# Mutating an antibody against molybdopterin synthase

The target was the catalytic subunit of a bacterial molybdopterin synthase: MTIKICDVAFEPFSEIQTFQNALALNGKFGATSIFIGTMRDFNDGDDVQAMMLEHYDGMTQKQLTKMVTTTKSKWQILDFLIVHRIGEILPNEPIVLVAVWSAHRNEAFEACRYLMEELKANAPFWKLEKLATNQNRWVSKF

The starting antibody Fv, with each chain numbered sequentially: VH: QVQLVQSGAEVKKPGASVKVSCKAFGYNFLRYLIHWVRQAPGQGLEWVGWITPRAGMTRYAQKFQGRVTMTRDTSISTAYMELSRLRSDDTAVYYCARTSFIPTSGDQSWGQGTMVTVSS VL: DIQMTQSPSSVSASVGDRVTIACQASQYIGNYLNWYQQRPGKAPQLLIYAASNLRSGVPSRFSGSGSGTDFTLTINSLQPEDFATYYCQQNPPPPWTFGGGTKLEIK

Structure prediction before any mutation:
Amino acid sequence: MTIKICDVAFEPFSEIQTFQNALALNGKFGATSIFIGTMRDFNDGDDVQAMMLEHYDGMTQKQLTKMVTTTKSKWQILDFLIVHRIGEILPNEPIVLVAVWSAHRNEAFEACRYLMEELKANAPFWKLEKLATNQNRWVSKF
Amino acid sequence: QVQLVQSGAEVKKPGASVKVSCKAFGYNFLRYLIHWVRQAPGQGLEWVGWITPRAGMTRYAQKFQGRVTMTRDTSISTAYMELSRLRSDDTAVYYCARTSFIPTSGDQSWGQGTMVTVSS
Amino acid sequence: DIQMTQSPSSVSASVGDRVTIACQASQYIGNYLNWYQQRPGKAPQLLIYAASNLRSGVPSRFSGSGSGTDFTLTINSLQPEDFATYYCQQNPPPPWTFGGGTKLEIK
């Protein structure tokens, strides 16, 4: 299993292929569930030109570890990959990738959904947005 | 090889403004954060703020809010810091520094510093 | 903002001595603590990042330890070129905040 934080744009489909090729799970997985979150050019009714995701690495790692542990206790999954972008992000750039491999589809869907909902609700990324009006908006939670 | 080259020393009167430049060499300017840090003679280090290279987003230390403006020109890989309404206690060496967006990275470089002297 | 309290403010030691410099953060910062060396008339140079990782090219006589709020820089077997001022610095979160510095004077 891998949780990866990166400060450059990443290619979600390349990350998935590389990770799957490295799995020593020949014949074991029958389902893969994938979520890709991408930066939009709008938020809360405003045009957004850029954002800066600031990372509290210690808090982020602690919460990611908790999410993984909970997920493994709830579902029989074979492996998963999480890639999360930080730093300066522009519209259309990927922000997050979650991929789950399991023997059967139900575990893949449920675990992937759970991980994404927990990331959205609980991971403490700090966000600064640059609006089309050239104003900065600090978002303490997202 | 990574290098940050700053503009030369400045002597200013109280109430004036100063604009210090920081030209980057040897790396992709768009992938790194630029910080500005100052040091008054015989004193410690004081963070002024940062600028992001692609969108030009800024964050300033509270003490400088309203007096500092940071900009960059990506076509010449150069960052700028302008400090207005100068006072004698703004006399300091001003450094630029580039860092990774990843705080646990050791990938960091500093400019040589620019002495700004504010005297009447 | 996070306050960094650094001690001692100065120390005088002989070549070959072991020197210890302490840094305390006003709140939990995990391992987000850097150490810098600044020689007279020069820019600061990163020595140690993430509390304990030596930057490439830094001699092994330097070491960093601690986490949370209490951190230590240790110089084993002090050398003449170690004459400098040392600063701790937290990051993240912004703003960067620095300790007051420790001037190391070599007898």

All structures and binding changes here were computed, not measured.

## Trial 1: heavy W50 to M

The mutation was W to M at heavy position 50, where the tryptophan lay against target M52. It was predicted to boost binding, and the variant became the reference, the design on which further mutations were made.

The methionine only grazed target M52 and W138. Elsewhere, contacts shifted: heavy R31 gained a salt bridge to target D7, while heavy S100 and I102 let go of that residue. Removing the bulky ring may have let the interface settle differently.

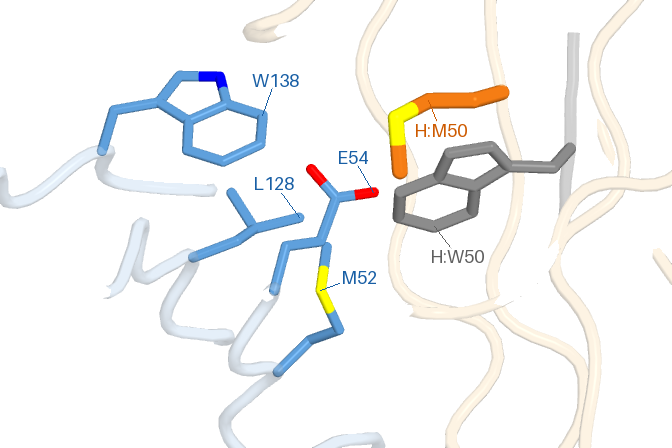
W to M at heavy position 50, with the old side chain gray, the new one orange, and target M52, E54, L128 and W138 blue. Dashes in these pictures mark polar contacts in a single prediction; only those that persist from model to model count as bonds in the text.

## Trial 2: heavy L33 to H, F101 to K, P103 to I; light P93 to K

Heavy L33 brushed target M52 and E54, and heavy F101 covered M52, G87 and E88 while pairing backbones with H55. Heavy P103 touched target E54 and Y56, and light P93 met W126.

Mutating all four was expected to reduce affinity sharply, so the reference stayed. No reliable bound structure emerged, leaving no contacts to explain the loss.

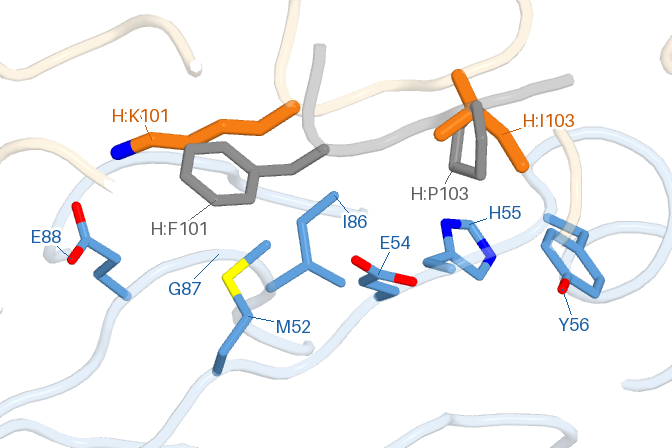
Heavy F101 to K and P103 to I, near target M52, E54, H55, Y56 and E88.

## Trial 3: heavy T52 to N, P53 to Y, R54 to Y; light Y32 to K

All three heavy residues touched target E88, with T52 and R54 hydrogen-bonding to it. Heavy R54 also formed a salt bridge with target E93, and light Y32 rested on target Y56 and M59.

The set was computed to be highly unfavorable and was dropped. The variant could not be placed with confidence, though disrupting the bonds around target E88 was a plausible cause.

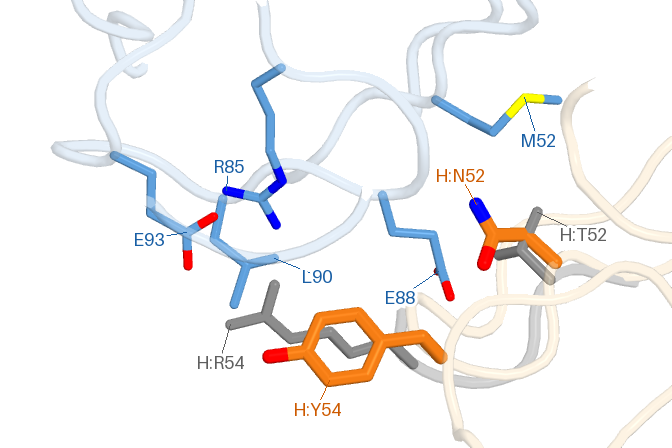
Heavy R54 to Y and T52 to N, overlaid on the reference pose beside target M52, R85, E88, L90 and E93.

## Trial 4: heavy F101 to Y

F to Y at heavy position 101 added a hydroxyl to the ring contacting target M52, G87 and E88. Predicted binding hardly moved, and the reference kept phenylalanine.

Tyrosine preserved the backbone bond to target H55, touched I86 and hydrogen-bonded to E88. The new bond may only have repaid the cost of stripping water from those polar groups.

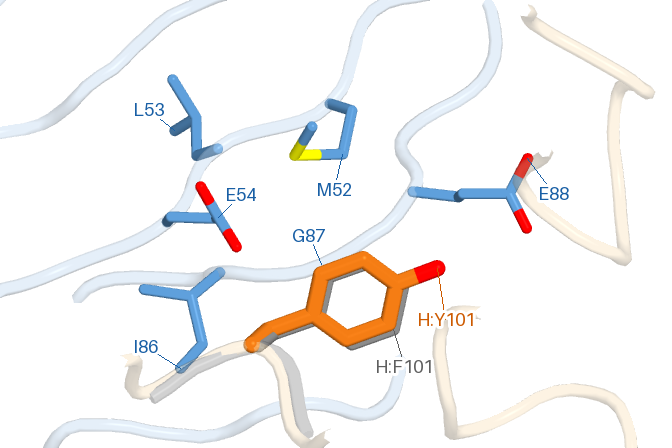
F to Y at heavy position 101, with target M52, I86, G87 and E88.

## Trial 5: heavy T52 to R

T to R at heavy position 52 replaced a threonine that nestled against target M52 and hydrogen-bonded to E88. This was predicted to diminish binding greatly and was not kept.

No dependable pose was found. Arginine might seem a natural partner for glutamate, but it was probably too long for this spot.

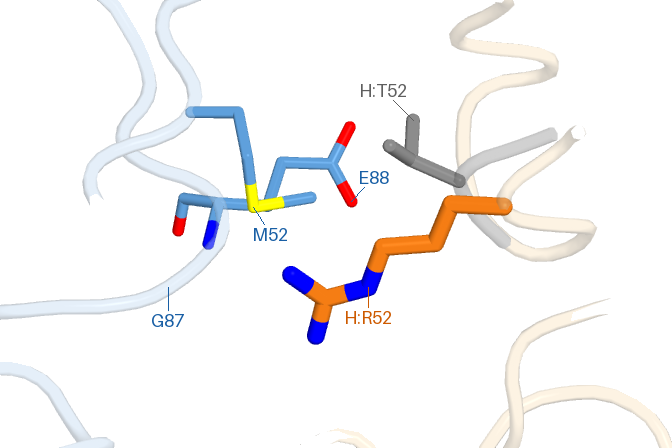
T to R at heavy position 52, with target M52, G87 and E88.

## Trial 6: heavy I102 to S, P103 to L, T104 to G

In the third heavy-chain binding loop, I102 touched target H55 and I86, P103 met target E54 and Y56, and T104 hydrogen-bonded to the target backbone at D57. The triple mutation was expected to enhance affinity and became the reference.

Serine hydrogen-bonded to target H55, while leucine spanned E54, H55 and Y56 and paired backbones with H55. Glycine made little contact. Unlike proline, leucine has a backbone NH to donate, which may have helped, although no mutation was tested alone.

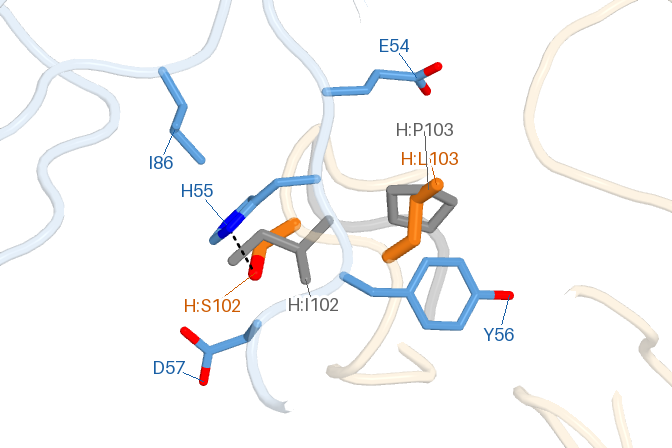
Heavy P103 to L and I102 to S, with target E54, H55, Y56, D57 and I86.

## Trial 7: heavy M50 to W, S102 to I, L103 to K; light P93 to Q

Heavy M50 now sat against target M52, heavy S102 and L103 bonded to H55, and light P93 touched W126 and W138. A steep reduction in affinity was expected from these mutations, and the reference stood.

The lysine formed a salt bridge with target E54, and the tryptophan reached L128. However, the serine's hydrogen bond vanished, the glutamine found no lasting partner, and heavy L33 and T52 lost target M52. Those losses may have outweighed the gains.

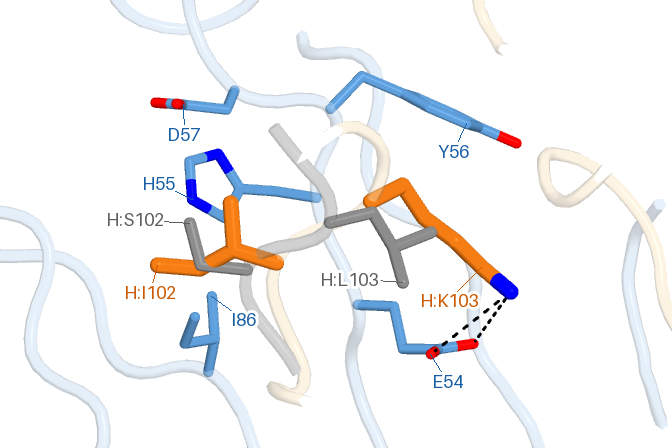
Heavy L103 to K and S102 to I, with target E54, H55, Y56, D57 and I86.

## Trial 8: heavy S102 to R, L103 to P; light Y32 to E, P93 to Q

The two heavy residues held target H55. Light Y32 lay against target Y56, M59 and W126, and light P93 against W126 and W138. The combination was computed to be strongly unfavorable and was discarded.

Both heavy positions lost their bonds to target H55. The glutamate gained a salt bridge to target K141 but gave up M59 and W126, while light A50 and N91 lost Y56. A new charge pair apparently could not compensate.

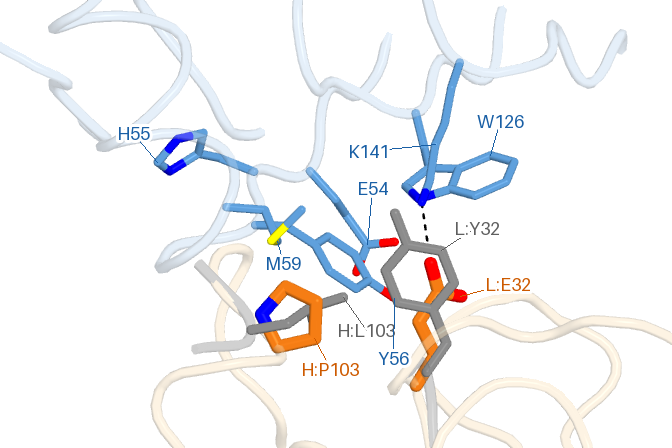
Heavy L103 to P and light Y32 to E, with target H55, Y56, M59, W126 and K141.

## Trial 9: heavy I34 to M, Q108 to L; light Y32 to F, P94 to K

Neither heavy residue had a persistent target contact. Light Y32 touched target Y56, M59 and W126, and light P94 leaned on W138. Together the mutations were predicted to boost binding, giving a new reference.

Phenylalanine kept the tyrosine's partners and added target F142, while lysine formed a salt bridge with E54. Either could explain the gain, and indirect help from the heavy mutations, still out of contact, remained possible.

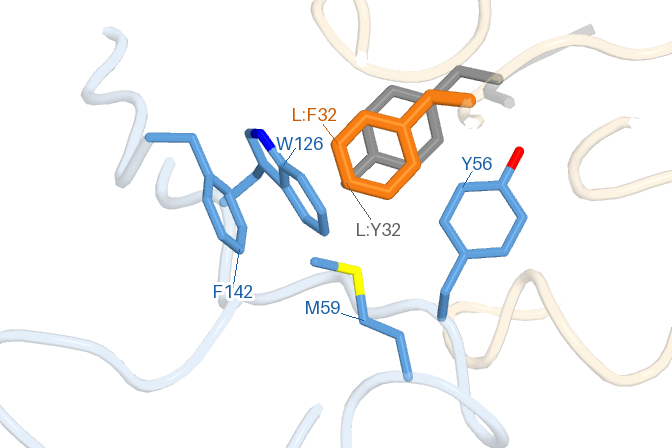
Y to F at light position 32, with target Y56, M59, W126 and F142.

## Trial 10: light P92 to L

P to L at light position 92 replaced a proline resting on target Y56 and W126. Affinity was expected to stay about level, so the reference was unchanged.

Leucine retained only target W126, and heavy L103 lost its packing against H55. These contacts seemed to allow some leeway.

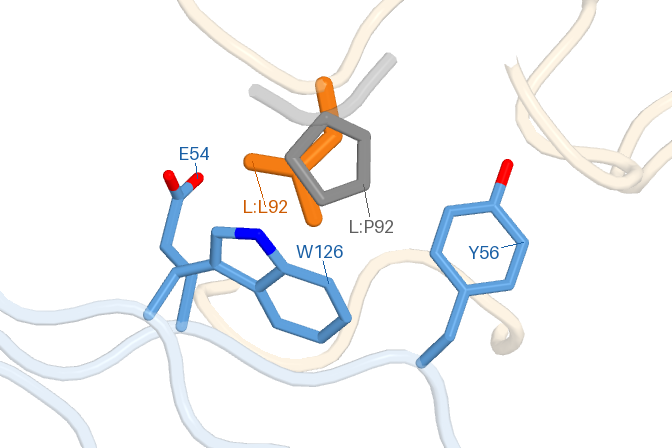
P to L at light position 92, with target E54, Y56 and W126.

## Trial 11: heavy F101 to T

F to T at heavy position 101 exchanged the ring lying on target M52 and G87 for a small polar side chain. It was computed to be unfavorable and was not adopted.

Threonine kept those neighbors and the backbone bond to target H55, and also touched E54. But heavy M50 lost target M52, and light F32 lost F142. Since tyrosine had been tolerated here, aromatic bulk probably supported the surrounding interface.

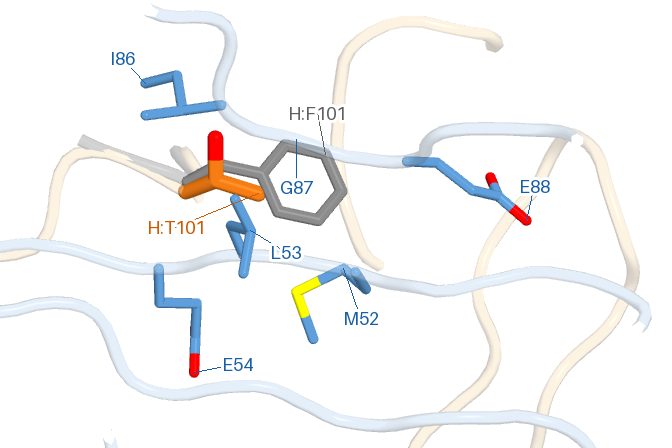
F to T at heavy position 101, with target M52, E54, G87 and E88.

## Trial 12: heavy R31 to K, L103 to T; light P93 to A

Heavy R31 formed a salt bridge with target D7, heavy L103 covered E54 through Y56, and light P93 skimmed W138. The mutations were predicted to diminish binding substantially, and none was kept.

Lysine preserved the salt bridge. Threonine added hydrogen bonds but no longer packed against target H55, and alanine only brushed Y56. Light F32 also lost target W126, and light A50 lost Y56. Nonpolar packing may have mattered more than the extra bonds.

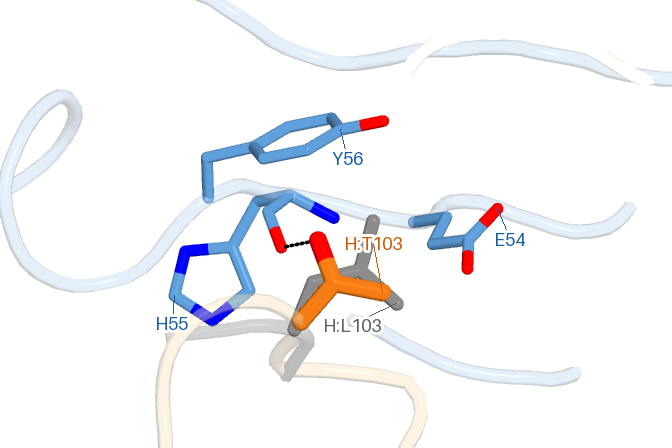
L to T at heavy position 103, with target E54, H55 and Y56.

## Trial 13: heavy M50 to W; light F32 to G, P93 to Q

Heavy M50 touched target M52, light F32 sat among Y56, M59, W126 and F142, and light P93 grazed W138. This variant was expected to reduce affinity severely, leaving the reference in place.

Glycine kept none of the ring's contacts, and glutamine scarcely reached target W126. With tryptophan back, heavy L33 and T52 again lost target M52. Both the missing ring and crowding at heavy position 50 may have contributed.

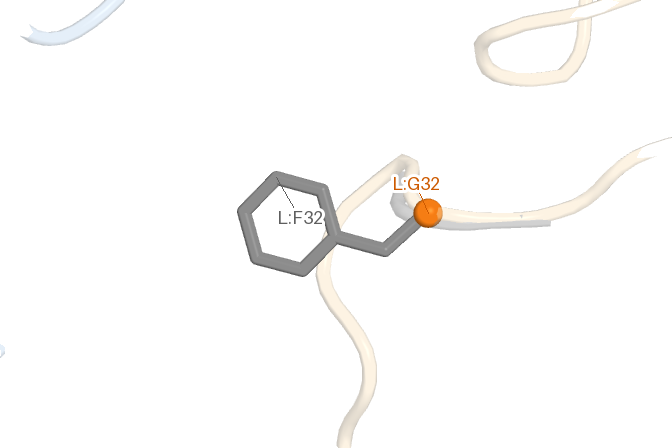
F to G at light position 32, with the reference antibody superimposed on the variant's pose.

## Trial 14: heavy G56 to I

G to I at heavy position 56 added a side chain where glycine lightly touched target E88 and K130. The mutation was predicted to diminish binding, so glycine stayed.

Isoleucine contacted target E88 and L90, and its backbone bonded to E88 and K130. Meanwhile, heavy R54 lost target L90 and its salt bridge to E93, and heavy T52 lost M52. The new residue seemed to gain contacts at its neighbors' expense.

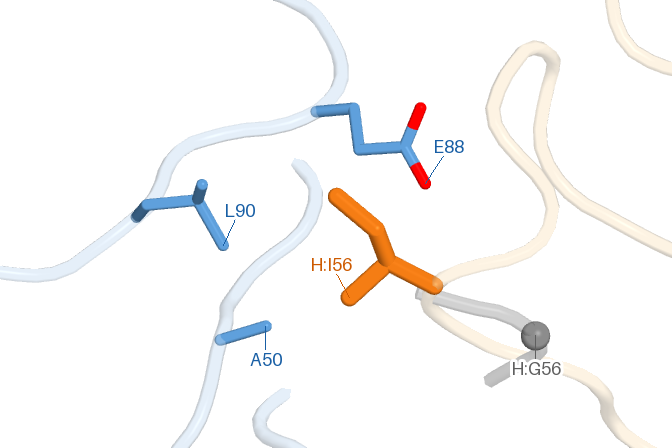
G to I at heavy position 56, with target A50, E88 and L90.

## The final design

The best design came from trial 9, carrying forward the mutations of trials 1 and 6, and was predicted to bind far better than the start: VH: QVQLVQSGAEVKKPGASVKVSCKAFGYNFLRYLMHWVRQAPGQGLEWVGMITPRAGMTRYAQKFQGRVTMTRDTSISTAYMELSRLRSDDTAVYYCARTSFSLGSGDLSWGQGTMVTVSS VL: DIQMTQSPSSVSASVGDRVTIACQASQYIGNFLNWYQQRPGKAPQLLIYAASNLRSGVPSRFSGSGSGTDFTLTINSLQPEDFATYYCQQNPPKPWTFGGGTKLEIK

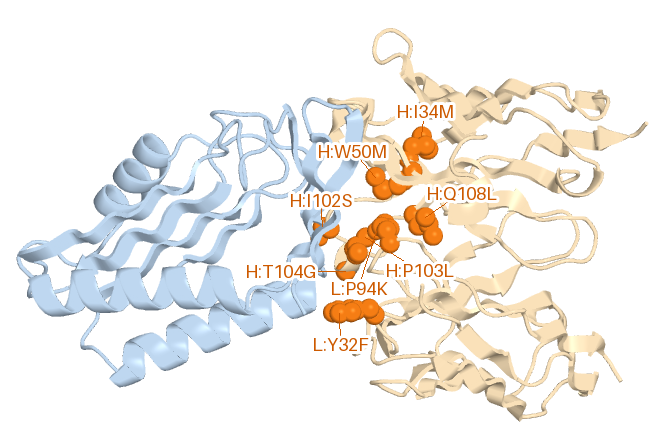
The final complex, with the target pale blue, the antibody pale orange and the mutated side chains as orange spheres.

## What this target wants

The predictions favored a nonpolar cluster around target M52: leucine at heavy 33, methionines at heavy 50 and 57, and an aromatic ring at heavy 101. Beside it, they favored keeping the loop that held target E88, with compact heavy T52, glycine at heavy 56, and heavy R54 reaching E93.

Along target E54 to Y56, the preferred combination was heavy S102, L103 and G104, mixing hydrogen bonds with nonpolar packing. An aromatic residue at light 32 suited target Y56, M59, W126 and F142, while positive charges at heavy 31 and light 94 met D7 and E54. These preferences were less certain because they came from grouped mutations.

The predictions argued against tryptophan at heavy 50, arginine at heavy 52, isoleucine at heavy 56 and threonine at heavy 101, and more broadly against giving up established packing for an extra salt bridge or hydrogen bond.